The binder covered a patch where helices lie beside a strand in the GIY-YIG domain of UvrABC system protein C from Methanococcoides burtonii. The patch offered hydrophobic side chains, exposed backbone and scattered charges to the binder, a nanobody (VHH) of 112 residues. All structures and binding effects described here were computed, and none was measured in a laboratory.

Target sequence: ELPGVYLMKDISDNIIYIGKAKSLKKRVSQYFQSSKNHSSKTRAMVRKIADVDYIVTESEVAALILEANLVKKNRPHYNI

Starting design: EVQLVESGGGLVQAGGSLRLSCVASGIDVKTANMAWYRQPPGNERDWVATILVRVTFLADSVKGRFTVSRDNAKNTLYLQMNSLEPEDTATYYCWDAENEIWGQGTLVTVSS

Co-folded model of the target and the binder:
């Protein structure tokens, strides 16, 4: 239910992916469920995730803006 | 070869507790992305919980009642189930994300 940005981190605490959601925990948990629809890139990313951090925003629009800024700043490996 | 063996299921009265175990071989539970699923009789397999290296996620239906943990020395994943309800009746499976391997499951029956 909380909108915002999620930061997926590897075991070395490097940010490897940044995304936005209108329901943070629901969106993030979908990555870890068994799914035949995940691309091979997504499956490779999921295997490397060791931690997830959240930044809650006041709205989906704020999440979109924050996500764009963080992707530009961090250039995570899986955000292409 | 990766193998997952669940145990700890059984018959329990509503309001009761059970702890399920998933003993792993061929992977290191300490660093694995693993999950618990359940399949109620006549229904599809539903996600229950995921455990990562440093964080866990629980389905809304079990949040506050179930806890996921692991014992790295025993290479074992646990599901602690408290305040059980009849709708928790299902075969419970553990799952390893990297190899996409399932255990054989352990049946939990919650009577009213």
């Amino acid at each position: 239910e909380l909108p915002g940005v999620y930061l997926m981190k590897d075991i070395s605490d490097n940010i490897i992916y940044i995304g936005k959601a209108k329901s943070l925990k629901k969106r993030v948990s979908q990555y870890f469920q068994s799914s035949k629809n995940h691309s091979s890139k997504t499956r490779a990313m999921v295997r490397k995730i060791a931690d997830v951090d959240y930044i809650v925003t006041e709205s989906e629009v704020a999440a979109l803006i924050l996500e764009a800024n963080l992707v530009k700043k961090n250039r995570p490996h899986y955000n292409i | 070869e990766v193998q997952l063996v669940e145990s700890g299921g059984g018959l329990v009265q509503a309001g009761g507790s059970l702890r399920l175990s998933c003993v792993a071989s061929g992977i290191d539970v300490k660093t694995a992305n693993m999950a618990w699923y359940r399949q109620p009789p006549g229904n599809e397999r539903d996600w229950v919980a995921t455990i990562l290296v440093r964080v866990t996620f629980l389905a809304d239906s079990v949040k506050g009642r179930f806890t996921v943990s692991r014992d790295n020395a025993k290479n074992t994943l646990y599901l602690q189930m408290n305040s059980l309800e009849p709708e928790d009746t299902a075969t419970y499976y553990c799952w390893d994300a990297e190899n996409e391997i399932w255990g054989q499951g352990t049946l939990v029956t919650v009577s009213s």

Numbering runs sequentially along each chain and follows no antibody scheme. At the start, the binder's CDR2 lay across the target's Phe32 and the stretch from Ile49 to Val52. CDR1 reached the target's Ile11 and Val46, and framework Trp47 leaned on the target's Ser29 and Gln33. Each round was compared with the working design, the best so far, and its mutations were kept only if they improved on it.

Round 1 made L52Y in CDR2, where the leucine had rested against the target's Phe32 and Ile49. The result was a large predicted loss, and the model could not place the binder reliably. A rigid ring tipped with a hydroxyl may have been too bulky and polar for this hydrophobic spot.

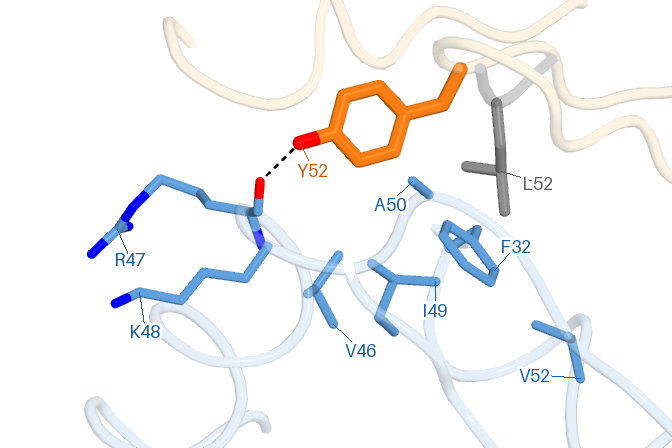
L52Y near the target's Phe32, Ile49 and Val52, with the old side chain gray, the new one orange and target residues blue. Dashes in these pictures mark polar contacts in a single prediction; some don't hold up in repeat predictions, and the text doesn't count them.

Round 2 tried F57Y+E100D. The binder's Phe57, in CDR2, had touched the target's Val28, Phe32 and Val52, while Glu100 in CDR3 had no regular partner. By the model, this variant was far less likely to bind. No dependable complex emerged, so the added hydroxyl and the shortened acid could not be judged separately.

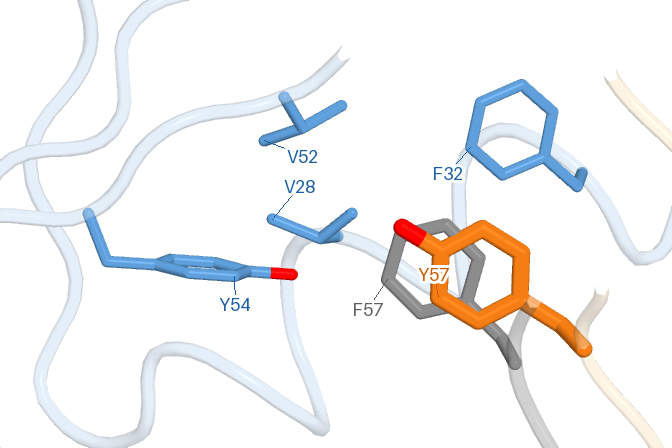
F57Y with the target's Val28, Phe32, Val52 and Tyr54.

Round 3 combined L52V+F57Y, changing two CDR2 residues that shared the target's Phe32. The pair was predicted to bind more weakly. The binder's Val52 kept that contact but traded the target's Ile49 for Ala50, and Tyr57 lay against the target's Val28, Ser29 and Phe32. A shorter side chain or a more polar ring could each have loosened the hydrophobic fit.

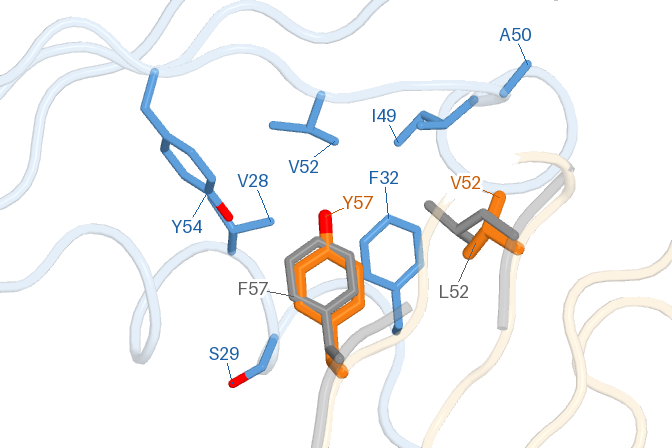
L52V+F57Y among the target's Val28, Ser29, Phe32, Ile49 and Ala50.

Round 4 introduced N33E in CDR1, whose asparagine had hydrogen-bonded to the backbone of the target's Val46. A large predicted loss followed, with no trustworthy binding arrangement. An amide can donate hydrogen bonds to backbone carbonyls, whereas a charged carboxylate cannot, which plausibly explained the loss.

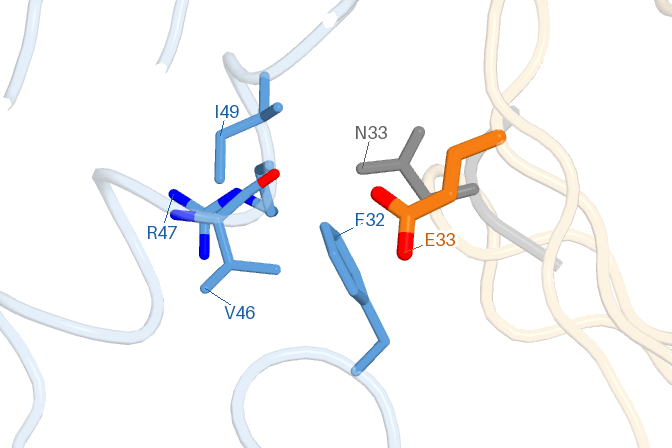
N33E beside the target's Phe32, Val46, Arg47 and Ile49.

Round 5 made D28T+E98L. The binder's Asp28, in CDR1, had no lasting contact, and Glu98 in CDR3 only grazed the target's Arg47. The variant was predicted to bind much more tightly and became the working design. Thr28 still had no steady partner, but the backbone of Leu98 hydrogen-bonded to the target's Arg47, and the binder's Val53 gained contact with the target's Asp51. Removing two acids may have let the loops settle better, though neither mutation was tested alone.

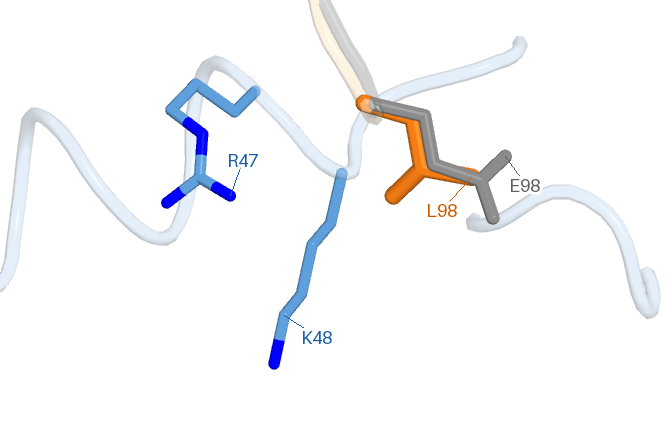
E98L by the target's Arg47 and Lys48, with the old binder laid onto the new pose.

Round 6 tested N33L+F57M. In the working design, Asn33 bonded to the target's backbone at Val46 and Ile49, and Phe57 covered the target's Val28, Ser29 and Phe32. The model rated the pair much less likely to bind and found no convincing placement. Leucine could not make those hydrogen bonds and methionine lacked the flat ring, so either might have been responsible.

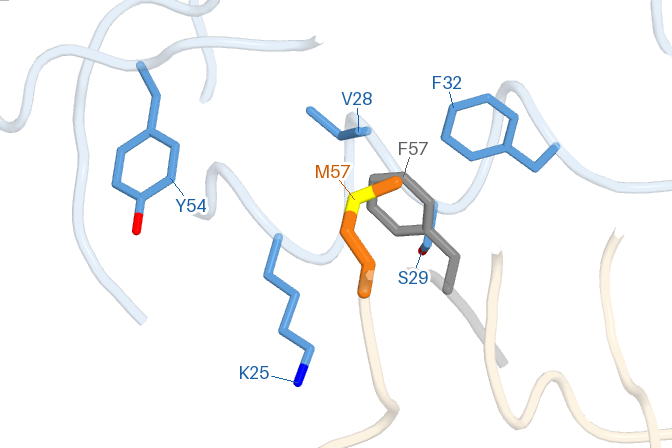
F57M near the target's Val28, Ser29 and Phe32.

Round 7 made N33Q, lengthening by one carbon the amide that held the target's backbone at Val46 and Ile49. This brought a predicted gain and was carried forward. The binder's Gln33 kept both bonds and also reached the target's Phe32, although a salt bridge between framework Glu44 and the target's Lys36 dropped out. The extra length apparently added packing without sacrificing the hydrogen-bond donor that glutamate had lacked.

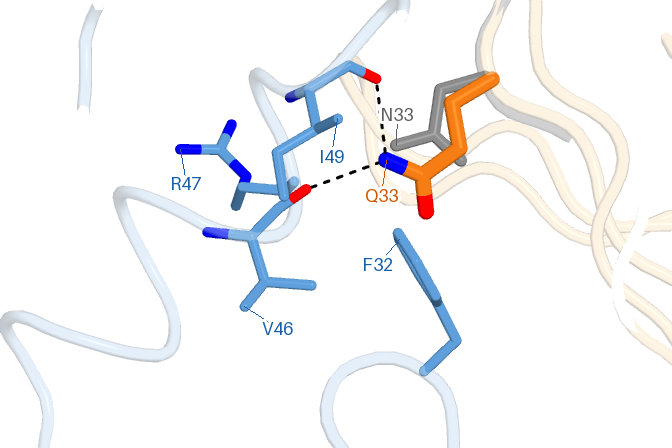
N33Q with the target's Phe32, Val46, Arg47 and Ile49.

Round 8 paired V53K+L98A. The binder's Val53, in CDR2, had touched the target's Ala50 and Asp51 and shared a backbone-to-backbone hydrogen bond with Ala50, while Leu98 bonded through its backbone to the target's Arg47. Predicted binding was essentially unchanged, and the working design stayed. Both bonds survived, Lys53 lost the packing against Ala50, and the backbone of the binder's Ala97 gained a bond to Arg47. These positions seemed to work mainly through their backbone, though opposing effects could have cancelled.

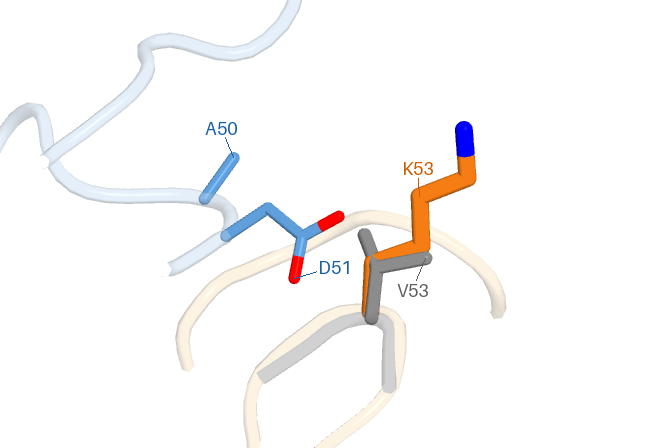
V53K beside the target's Ala50 and Asp51.

Round 9 placed V55H in CDR2, where the valine had made no consistent contact. The model judged this variant more likely to bind, and it took over as the working design. His55 hydrogen-bonded to the backbone of the target's Val52 and lay against both that residue and the target's Tyr54. The backbone of the binder's Arg54 also gained a bond to the target's Asp51. A ring that could both pack and hydrogen-bond probably extended the loop's hold along the strand.

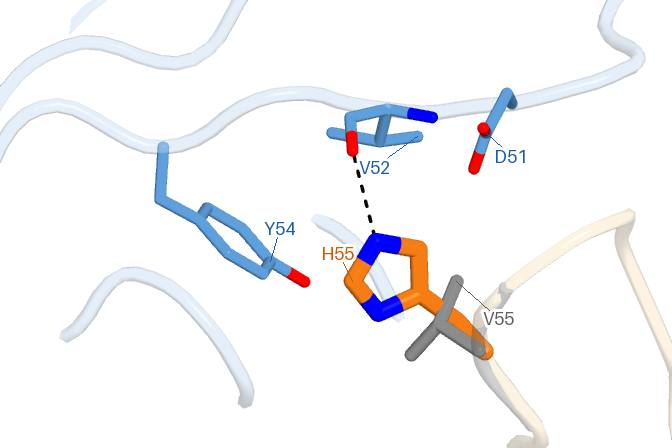
V55H with the target's Asp51, Val52 and Tyr54.

Round 10 tried T50P+E100D. The binder's Thr50, in CDR2, sat against the target's Phe32, and Glu100 by now touched the target's Arg47 and formed a salt bridge with it. The predicted loss was large, and the binder's position became uncertain. Proline may have distorted the base of CDR2, or aspartate may have fallen short of the arginine.

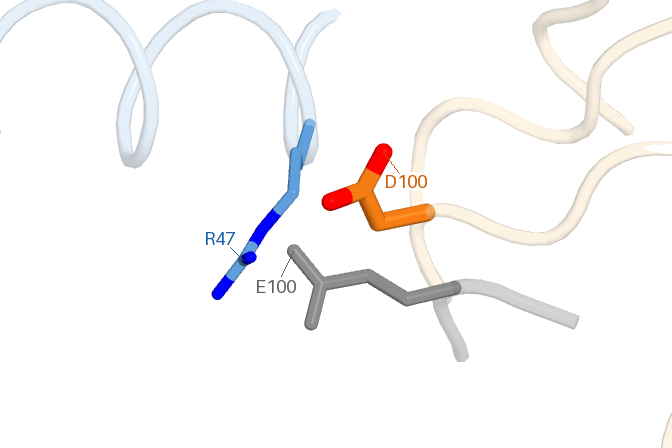
E100D near the target's Arg47.

Round 11 made T50I+R54K. Alongside Thr50's contact with the target's Phe32, the binder's Arg54 in CDR2 had formed salt bridges with the target's Asp51 and Asp53 and hydrogen bonds to Asp51 and the backbone of Val52. The pair was predicted to bind far more weakly, and no reliable complex was obtained. Lysine kept the charge, which cast some suspicion on the bulkier, nonpolar isoleucine, but the round did not separate them.

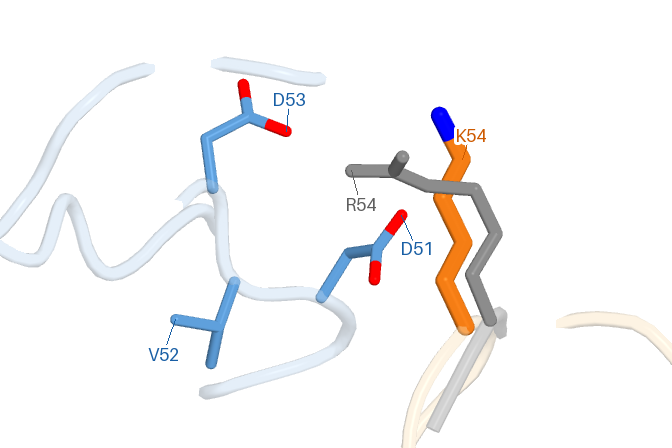
R54K by the target's Asp51, Val52 and Asp53, with the variant laid onto the earlier design's pose.

Round 12 tested L52F, replacing a leucine now nestled among the target's Phe32, Ile49, Ala50 and Asp51. The outcome was a predicted loss. The new ring reached the target's Val28 and Val52, and the binder's Thr56 and Phe57 picked up the target's Lys25. However, the binder's Gln33 came away from Phe32, and His55 lost its packing against the target's Val52 and Tyr54. The ring seemed to shift its neighbors, suggesting that bulk had also mattered for tyrosine.

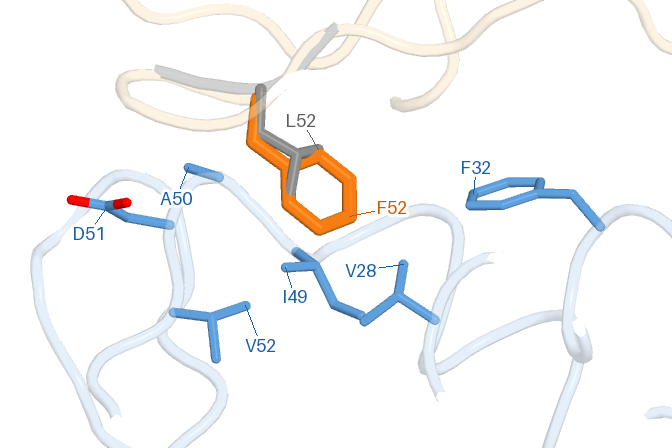
L52F among the target's Val28, Phe32, Ile49, Ala50, Asp51 and Val52.

Round 13 made Q33V, removing the glutamine that touched the target's Phe32 and bonded to its backbone at Val46 and Ile49. By the model, binding became much less likely. Valine touched only the target's Ala50, and the binder's Val53, Arg54 and His55 each lost a contact with the strand. The amide's hydrogen bonds therefore appeared to help hold the neighboring CDR2 in place.

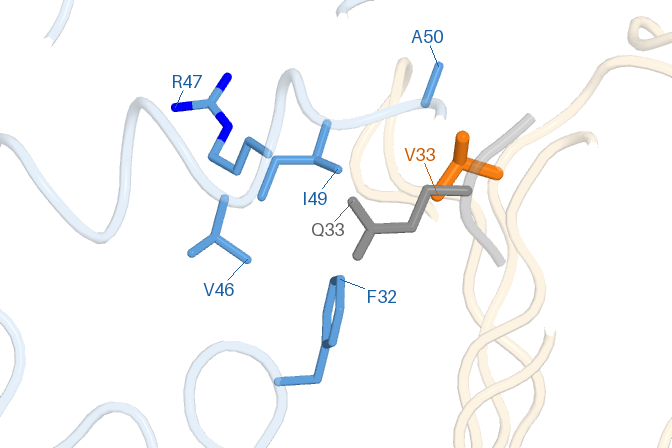
Q33V with the target's Phe32, Val46, Ile49 and Ala50.

Round 14 introduced R54Y at the arginine that bridged the target's Asp51 and Asp53 and bonded to the backbone of its Val52. This variant was predicted to bind more weakly. The tyrosine merely leaned on Asp51, with no salt bridges or hydrogen bonds, and even the bond from its own backbone was gone. A bulky ring probably sat poorly against this acidic stretch.

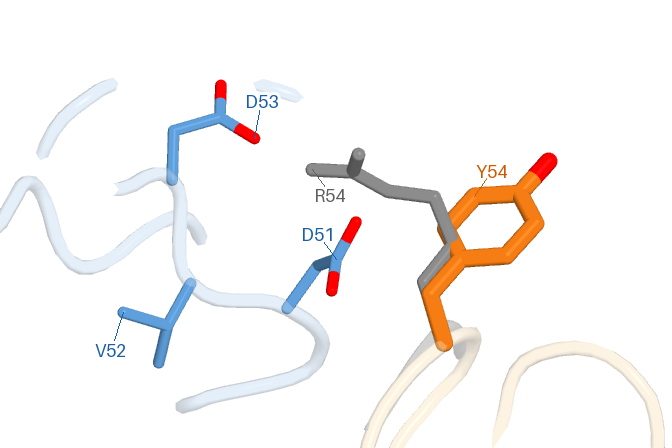
R54Y beside the target's Asp51, Val52 and Asp53.

Round 15 made R54S, putting a small neutral residue in place of the same arginine and its links to the target's Asp51, Val52 and Asp53. Predicted binding stayed about level, so arginine was retained. Serine formed no salt bridges but hydrogen-bonded to Asp51 through both backbone and side chain. Hydrogen bonding to Asp51 thus seemed to matter more than charge, perhaps because exposed salt bridges add little in water.

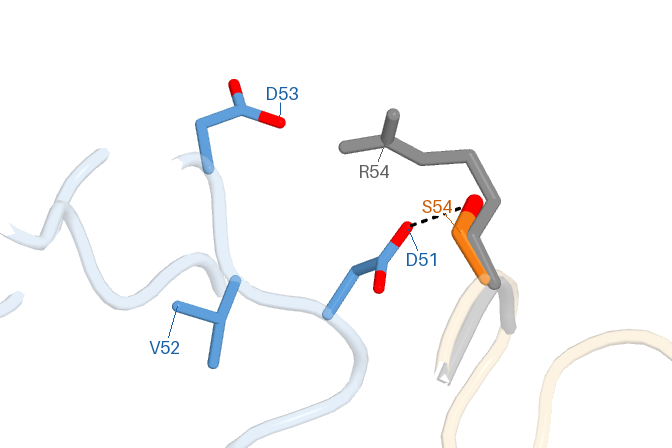
R54S near the target's Asp51, Val52 and Asp53.

Round 16 tried T50L at the threonine adjoining the target's Phe32. It produced a large predicted loss. Leucine still touched Phe32, but the binder's Trp47 no longer did. The larger side chain may have crowded out the tryptophan, or the threonine hydroxyl may have supported the loop. Either reading fitted the earlier pairs containing proline and isoleucine.

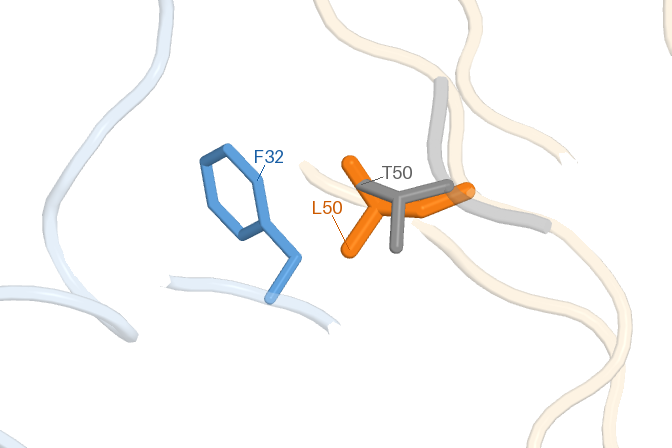
T50L against the target's Phe32.

Round 17 made R54N, again replacing the arginine that engaged the target's Asp51, Val52 and Asp53. The model saw no real difference in binding, and the working design stood. Asparagine lay against Asp51 and bonded to it through backbone and side chain, supporting the inference that a compact polar residue was enough here.

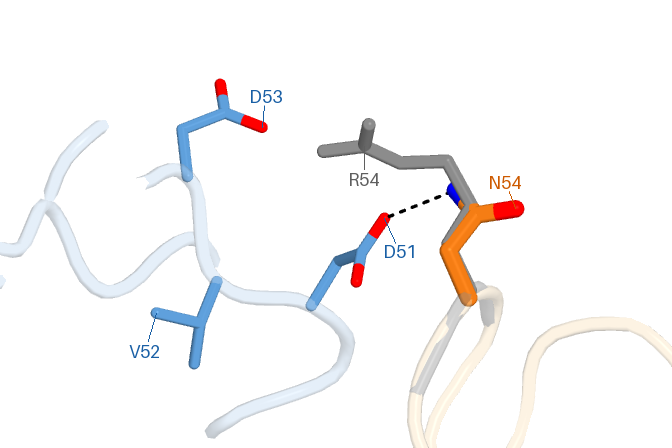
R54N with the target's Asp51, Val52 and Asp53.

The best design overall was the one from round 9, carrying D28T+N33Q+V55H+E98L. It had a confidently modelled interface and was predicted to bind much more tightly than the starting design.

Final design: EVQLVESGGGLVQAGGSLRLSCVASGITVKTAQMAWYRQPPGNERDWVATILVRHTFLADSVKGRFTVSRDNAKNTLYLQMNSLEPEDTATYYCWDALNEIWGQGTLVTVSS

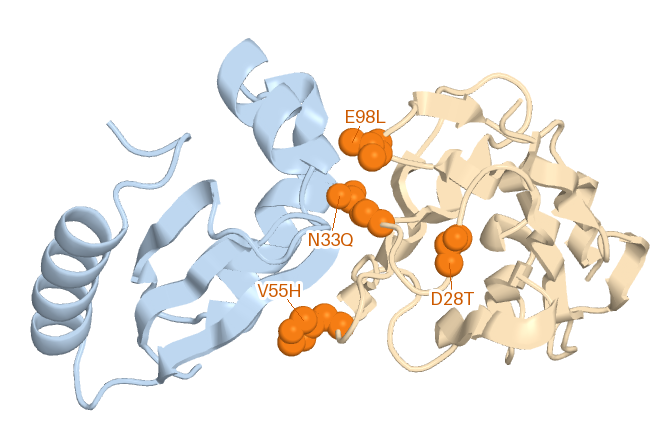
The whole final complex, with the target pale blue, the binder pale orange and side chains that differ from the start shown as orange spheres.

Taken together, the predictions favored a binder that fitted closely around the target's Phe32 and hydrogen-bonded to the backbone between its Val46 and Val52. Binder position 33 needed a neutral amide, preferably glutamine, which served both purposes. Around Phe32, the favored binder residues were a small threonine at 50, a medium-sized leucine at 52 and phenylalanine at 57, with Trp47 alongside. Position 57 was changed only in pairs, and Trp47 was never varied.

Along the target's strand, the model preferred histidine to valine at binder position 55 and accepted arginine, serine or asparagine at 54, each able to hydrogen-bond to the target's Asp51. Binder positions 53 and 98 appeared to contribute chiefly through their backbone. Replacing the binder's acids at 28 and 98 was favored as a pair, while Glu100 ended up bridging to the target's Arg47, and aspartate there appeared only in losing combinations. The predictions argued against an acid or a purely hydrophobic residue at binder position 33, a larger hydrophobic side chain at 50, aromatic rings at 52 and tyrosine at 54.